# Antibody variants against a HicB-like antitoxin

The target is a bacterial HicB-like antitoxin domain-containing protein.

Target sequence: MQVTAVLTPDEDGGYVAYNPETGTATQGDSLEEALANLREAVELYLEEFPLKPTGAPIVTMLDVKEHA

Starting antibody Fv, numbered sequentially along each chain: VH: EVKLEESGGGLVQAGGSMKLSCVASGFTFSRRAMNWVRQSPEKGLEWVAEIRSKRHSSATHYAESVKGRFSISRDDSRSTVYLQMNNLRAEDTGIYYCTRDGAFNFGVMDYWGQGTSVTVSS VL: DIVLTQSPASLAVSPGQRATISCRPSESASLAFYNPLNWFQQKPGQPPKLLIYAANILSSGVPARFTGSGSGTDFSLNIHPMEEDDIAMYFCQQGKRSSRTFGGGTKLEIK

Co-folded model of the target and the binder:
Amino acid sequence: MQVTAVLTPDEDGGYVAYNPETGTATQGDSLEEALANLREAVELYLEEFPLKPTGAPIVTMLDVKEHA
Amino acid sequence: EVKLEESGGGLVQAGGSMKLSCVASGFTFSRRAMNWVRQSPEKGLEWVAEIRSKRHSSATHYAESVKGRFSISRDDSRSTVYLQMNNLRAEDTGIYYCTRDGAFNFGVMDYWGQGTSVTVSS
Amino acid sequence: DIVLTQSPASLAVSPGQRATISCRPSESASLAFYNPLNWFQQKPGQPPKLLIYAANILSSGVPARFTGSGSGTDFSLNIHPMEEDDIAMYFCQQGKRSSRTFGGGTKLEIK
């Protein structure tokens, strides 16, 4: 099963990893660590709460104005 | 089935020391970060300390009000987290809870023990 | 530290009506994709119990009449319909910083 992982730099020099399908969020000192922690969190989540099939996510780029 | 049982509280004079214990069961203790949180009528709920899992080198973090005086530790073979409190002050008085970090999201305390009472007399 | 200001300090609500509790952090408690803002219920003589995590996700076993919302510096807990079992203290808590902080609490009563 594939799920979405979104990584953003943390202000403290690490990374936050987020999974929108389950709402799980983890930290790590590296991208690799943050992803490993997220994988573990998602797997634990799925043991208690099976995901409903919703189809594959579509990821794209969106041009926006900087001044709303 | 998750249980967190704190012990070791009581009455202590200011400047004294006390060690709290929290025995965990019903989950894989070695994979979970653990916290101490205290509660008093004057200050409400205050996070005190965190100890991360062995995979994160059991890293520790402390509230500024307790740095240098309190030490959190864990013994994964006994499923136990400890709080060593030194140089106690009247403002350390309160109920001390052992808490477990959330499995799914960081910064969440998803289970709390019943607490142990600490009274620091001046 | 992020200071969490809860309002009101006390609230009385009739059964069947809506209770709304506000939590306002002194700086944003949000991250780009995650709101580490949690809600706890505490009844007399008991430890706090997690109700809502990540601003809007119900903890296991929590009834759907509890809802959380908000982001940034403005979060709320809604209880609808209000039931007598909901008489308790309610606390928000931020987990964005290693130094977690709690709100001062809101006492919820039956009117």

All structures and outcomes here come from computed predictions, not from binding measurements.

1. What does light-chain Y34D + R97K do to the starting design, our first reference? Predicted binding is greatly reduced. In the reference, Y34 in CDR-L1 rests against target A25, and R97 in CDR-L3 forms a salt bridge with target E11. The variant cannot be placed reliably, so its contacts are unknown. Lysine keeps the positive charge, whereas aspartate puts a charge against a nonpolar side chain, plausibly the costlier swap.

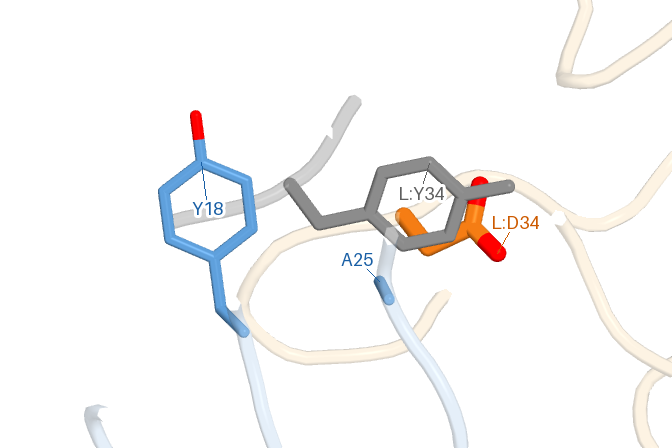
Light-chain Y34D beside target Y18 and A25, with the old side chain gray, the new one orange and target residues blue. Each close-up shows one of several predicted models, with close polar atoms joined by dashes; the text follows the consensus of the predictions, so the two can differ.

2. How does light-chain F33M + Y34F fare? It comes out behind in the prediction. The F33 ring covers target V6, T8 and Y18, but methionine reaches only T8. F34 adds target V16 and Y18 to its A25 contact, and light-chain L31 gains target Q27, while heavy-chain R55 loses its hydrogen bond to target N37. A flexible side chain may cover this strand surface less well than a flat ring.

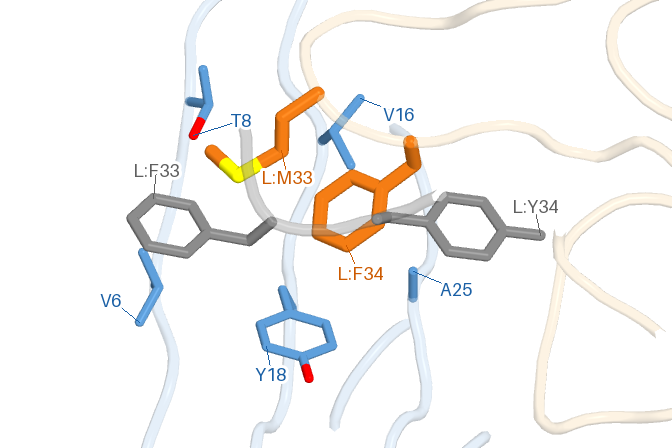
Light-chain F33M + Y34F with target V6, T8, V16, Y18 and A25.

3. What follows from heavy-chain F106W + light-chain Y34A? The modelled interface deteriorates sharply, leaving no dependable pose. F106 in CDR-H3 normally lies across target V16, A25, T26 and Q27 and makes a backbone hydrogen bond with A25. Tryptophan may crowd this site, while alanine removes the other ring touching A25.

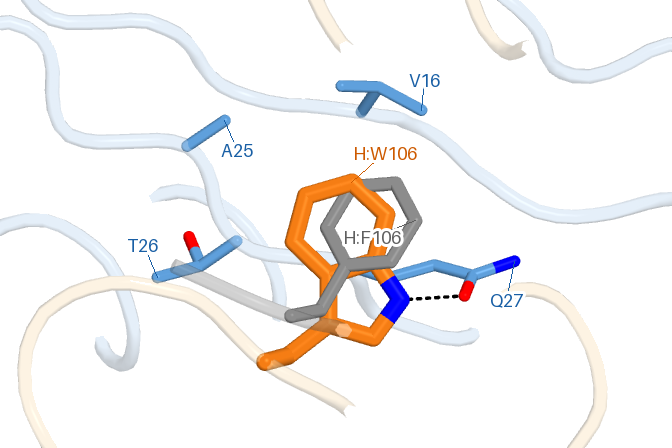
Heavy-chain F106W with target V16, A25, T26 and Q27.

4. And light-chain Y34S + R97T? This design is predicted to bind far more weakly, and its position on the target is uncertain. Serine probably cannot replace the ring against target A25, and neutral threonine cannot form a salt bridge with target E11.

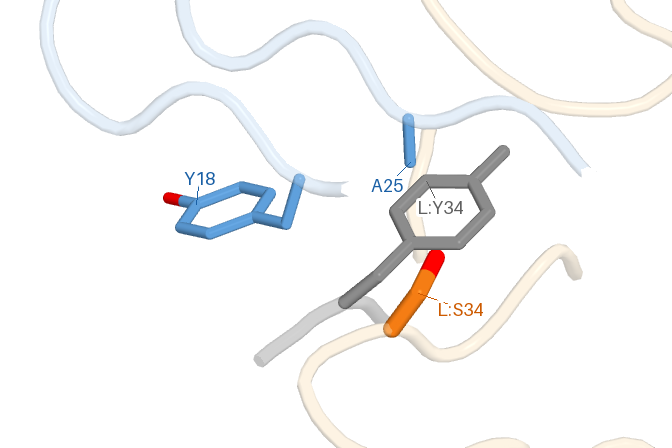
Light-chain Y34S beside target Y18 and A25.

5. What is the effect of heavy-chain F106I + light-chain L31Y? Predicted binding is reduced. Isoleucine keeps the phenylalanine's packing partners and its backbone bond, and Y31 settles onto target V16, which leucine only grazes. These contacts do not explain the decline.

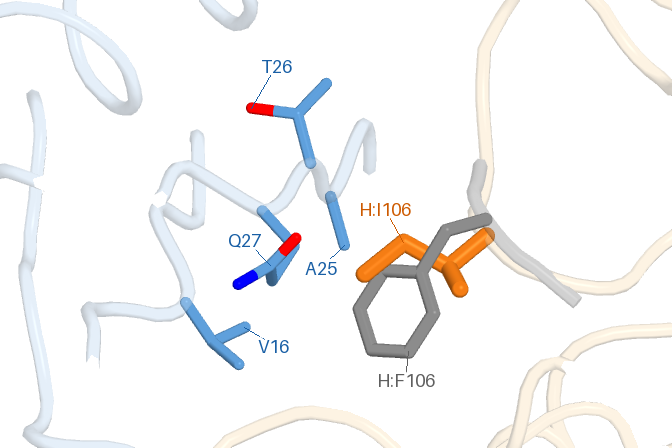
Heavy-chain F106I with target V16, A25, T26 and Q27.

6. How does heavy-chain A103L + N105Y, both in CDR-H3, compare? It falls far behind in the prediction. A103 only brushes target A41 and L44, whereas leucine presses against L44. Y105 contacts target T26 and N37 but gives up asparagine's hydrogen bond to the target G23 backbone. Heavy-chain F104 also loses its backbone bond to target A25, suggesting that the added bulk displaces the loop from the strand.

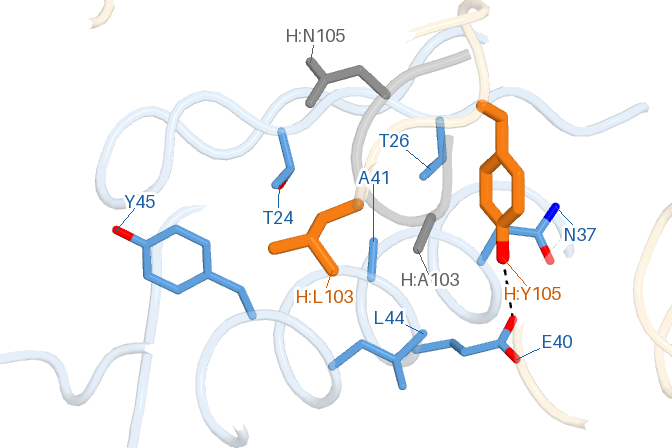
Heavy-chain A103L + N105Y with target T24, T26, N37, E40, A41, L44 and Y45.

7. What happens with heavy-chain H56N + F106H? The pair is predicted to destabilize the complex severely, and no reliable pose emerges. In the reference, H56 in CDR-H2 touches and hydrogen-bonds to target E33. The shorter asparagine may miss that partner, and polar histidine may suit the surface around target V16 and A25 less well than phenylalanine.

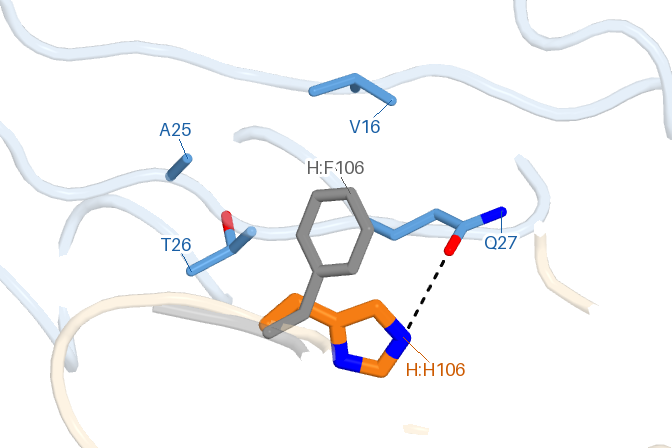
Heavy-chain F106H with target V16, A25, T26 and Q27.

8. Where does heavy-chain R55K + light-chain Y34N stand? Far behind in the prediction, with its placement unresolved. R55 in CDR-H2 hydrogen-bonds to target N37 and forms a salt bridge with target E40, a double role that lysine may struggle to fill. The ring against target A25 also disappears, so either swap could be responsible.

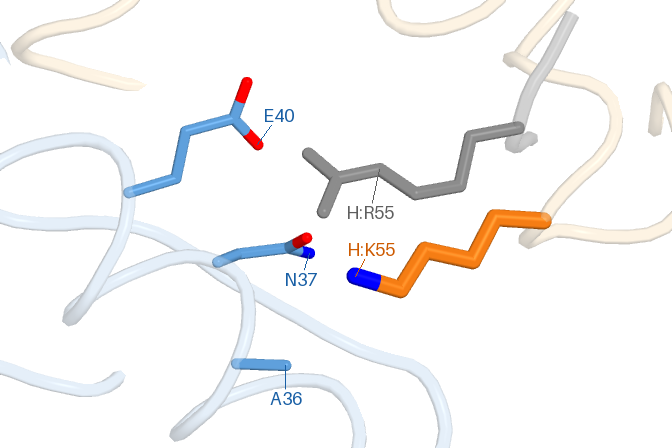
Heavy-chain R55K with target A36, N37 and E40.

9. What does heavy-chain F104N + light-chain F33G do? The modelled interface deteriorates. F104 sits against target T24, L44 and Y45; asparagine keeps only T24 of these, and hydrogen-bonds to the target A25 backbone. G33 has no lasting contact, abandoning target V6, T8 and Y18. The antibody shifts, light-chain A32 meets target V16, and heavy-chain R55 loses its bond to target N37. Removing both rings probably sacrifices too much nonpolar contact.

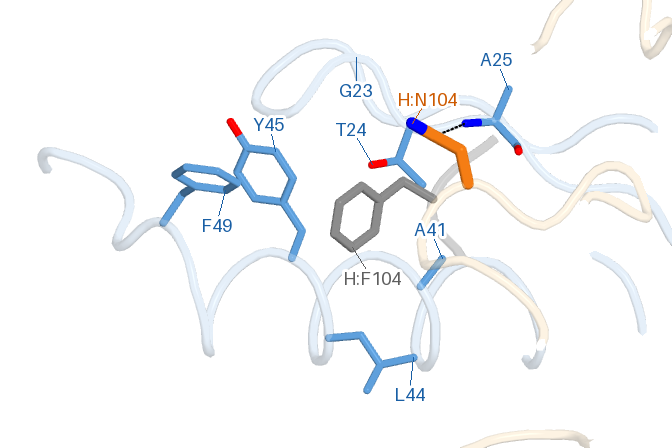
Heavy-chain F104N with target G23, T24, A25, A41, L44, Y45 and F49.

10. What about heavy-chain S58Y + F104N? It comes out ahead in the prediction and becomes the reference. Position 58, in CDR-H2, has no steady target contact before or after, and N104 only skims target G23, T24 and A25. Nearby in the heavy chain, A103 now nestles against target A41 and L44, and N105 takes over the backbone bond to target A25, although F106 loses target Q27. The loop may seat better without the ring, but neither swap is tested alone. The result also casts suspicion on F33G in design 9.

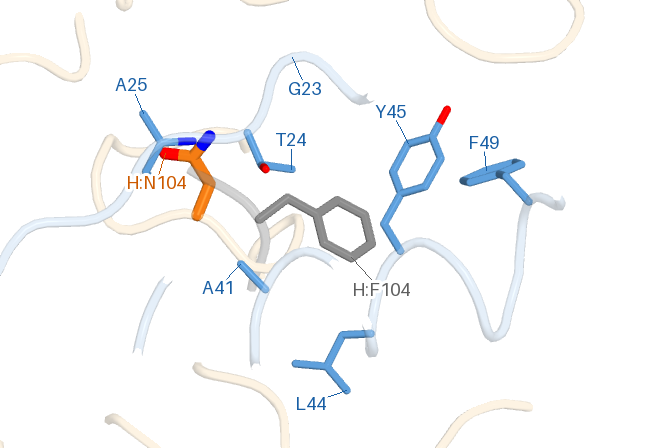
Heavy-chain F104N with target G23, T24, A25, A41, L44, Y45 and F49.

11. How does light-chain Y34F + I57N fare on this reference? Predicted binding is greatly reduced. Y34 now touches target Y18 and A25, but phenylalanine keeps only A25. I57 in CDR-L2 grazes target G23, while asparagine makes no lasting contact. Heavy-chain F106 regains target Q27, but heavy-chain N105 loses its backbone bond to target A25, which may be the more important change.

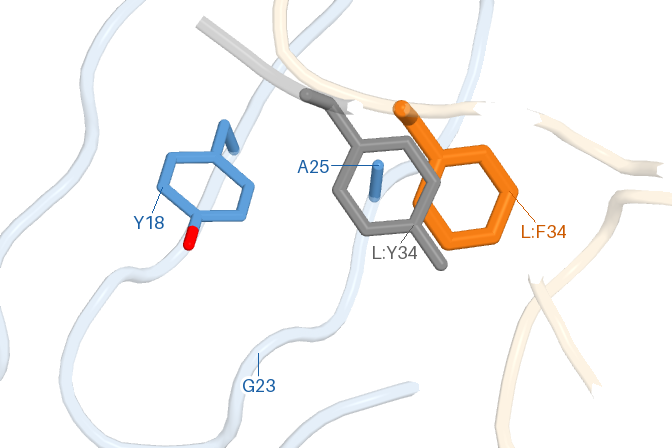
Light-chain Y34F with target Y18, G23 and A25.

12. What comes of heavy-chain R32Y + light-chain Y34F? The design is predicted to bind more weakly. R32 in CDR-H1 leans on target L44, hydrogen-bonds to its backbone and forms a salt bridge with target E48; tyrosine retains only the packing. F34 keeps target Y18 and A25, but light-chain L31 slips off target V16. Either the lost polar contacts or the missing hydroxyl at 34 could matter.

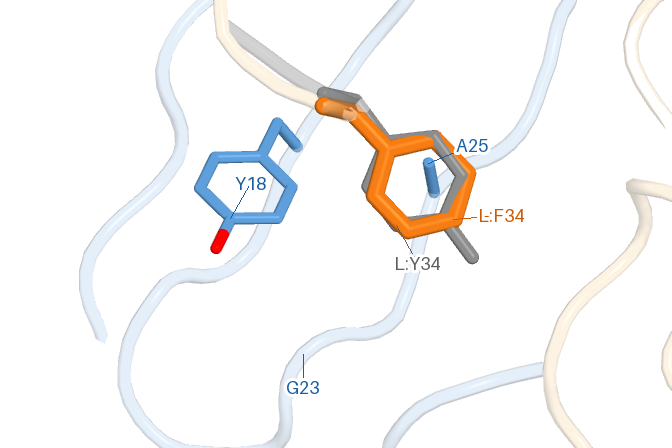
Light-chain Y34F with target Y18, G23 and A25.

13. What is the effect of heavy-chain R31K + light-chain Y53R? Predicted binding is improved, and both swaps join the reference. K31 in CDR-H1 stays against target L44 but loses arginine's salt bridge, which in the previous reference is with target E47. Framework Y53 hydrogen-bonds to the target T22 backbone and rests on target G23; arginine bonds to both backbones. Light-chain Y34 also gains target T24. Arginine's several donors plausibly suit exposed carbonyls, though the credit cannot be divided between the swaps.

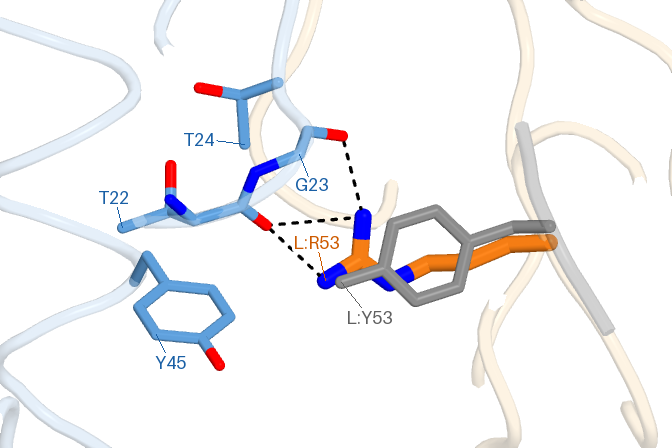
Light-chain Y53R with target T22, G23, T24 and Y45.

14. How does heavy-chain F106L + light-chain Y34F compare? It comes out behind in the prediction. Leucine keeps target A25 and picks up Q27 but loses V16 and T26, and heavy-chain A103 leaves target A41. F34 keeps target Y18, T24 and A25, so the packing partners reveal no cost of removing the hydroxyl.

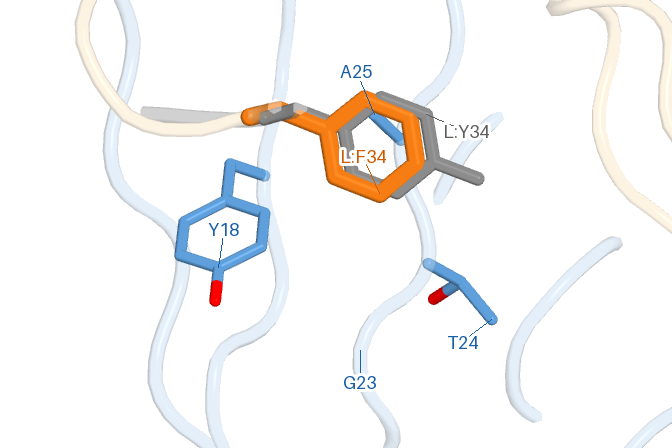
Light-chain Y34F with target Y18, G23, T24 and A25.

15. And heavy-chain R32Y + F106L? Predicted binding is essentially unchanged, and the reference stays. Y32 trades the bonds to target L44 and E48 for packing on L44, and L106 exchanges target V16 for Q27. Elsewhere in the heavy chain, A103 moves from target A41 and L44 to Y45, N104 gains target L44, and T28 loses its hydrogen bond to target E47. Since these swaps are tolerated together, Y34F is the likelier liability in designs 12 and 14.

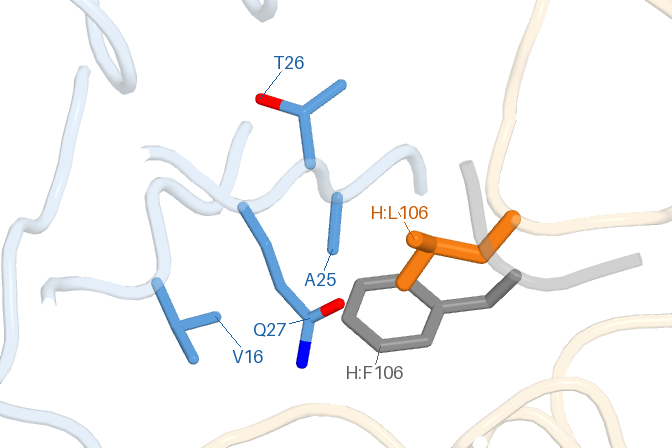
Heavy-chain F106L with target V16, A25, T26 and Q27.

The best design overall is design 13, carrying heavy-chain R31K + S58Y + F104N and light-chain Y53R. It is predicted to bind more tightly than the start, with moderate confidence in the modelled interface.

Final sequence: VH: EVKLEESGGGLVQAGGSMKLSCVASGFTFSKRAMNWVRQSPEKGLEWVAEIRSKRHSYATHYAESVKGRFSISRDDSRSTVYLQMNNLRAEDTGIYYCTRDGANNFGVMDYWGQGTSVTVSS VL: DIVLTQSPASLAVSPGQRATISCRPSESASLAFYNPLNWFQQKPGQPPKLLIRAANILSSGVPARFTGSGSGTDFSLNIHPMEEDDIAMYFCQQGKRSSRTFGGGTKLEIK

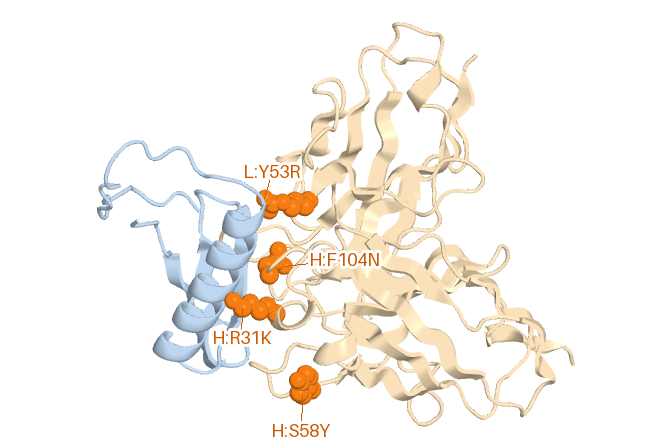
The final complex, with the target pale blue, the antibody pale orange and side chains that differ from the start as orange spheres.

What does this target want? On its strands, the predictions favor aromatic cover: light-chain F33 over target V6, T8 and Y18, light-chain Y34 over target Y18, T24 and A25, and heavy-chain F106 over target V16, A25 and T26. Leucine at 106 is tolerated in one pairing. They also favor a compact CDR-H3, with A103 against target A41 and L44 and asparagines at 104 and 105.

Along the acidic helix, the preferred design presents heavy-chain R55 to target N37 and E40, and heavy-chain R32 and R100 to target E48, although R32 appears replaceable. Heavy-chain K31 lies against target L44, and light-chain R53 donates hydrogen bonds to the target T22 and G23 backbone. Heavy-chain D110 remains near the like-charged target E48, an untested possible weakness.

With the caution that every swap comes paired with another, the predictions argue against replacing light-chain Y34, even with phenylalanine, removing the light-chain F33 ring, enlarging heavy-chain 103 and 105 together, or disturbing the CDR-H3 backbone bond to target A25.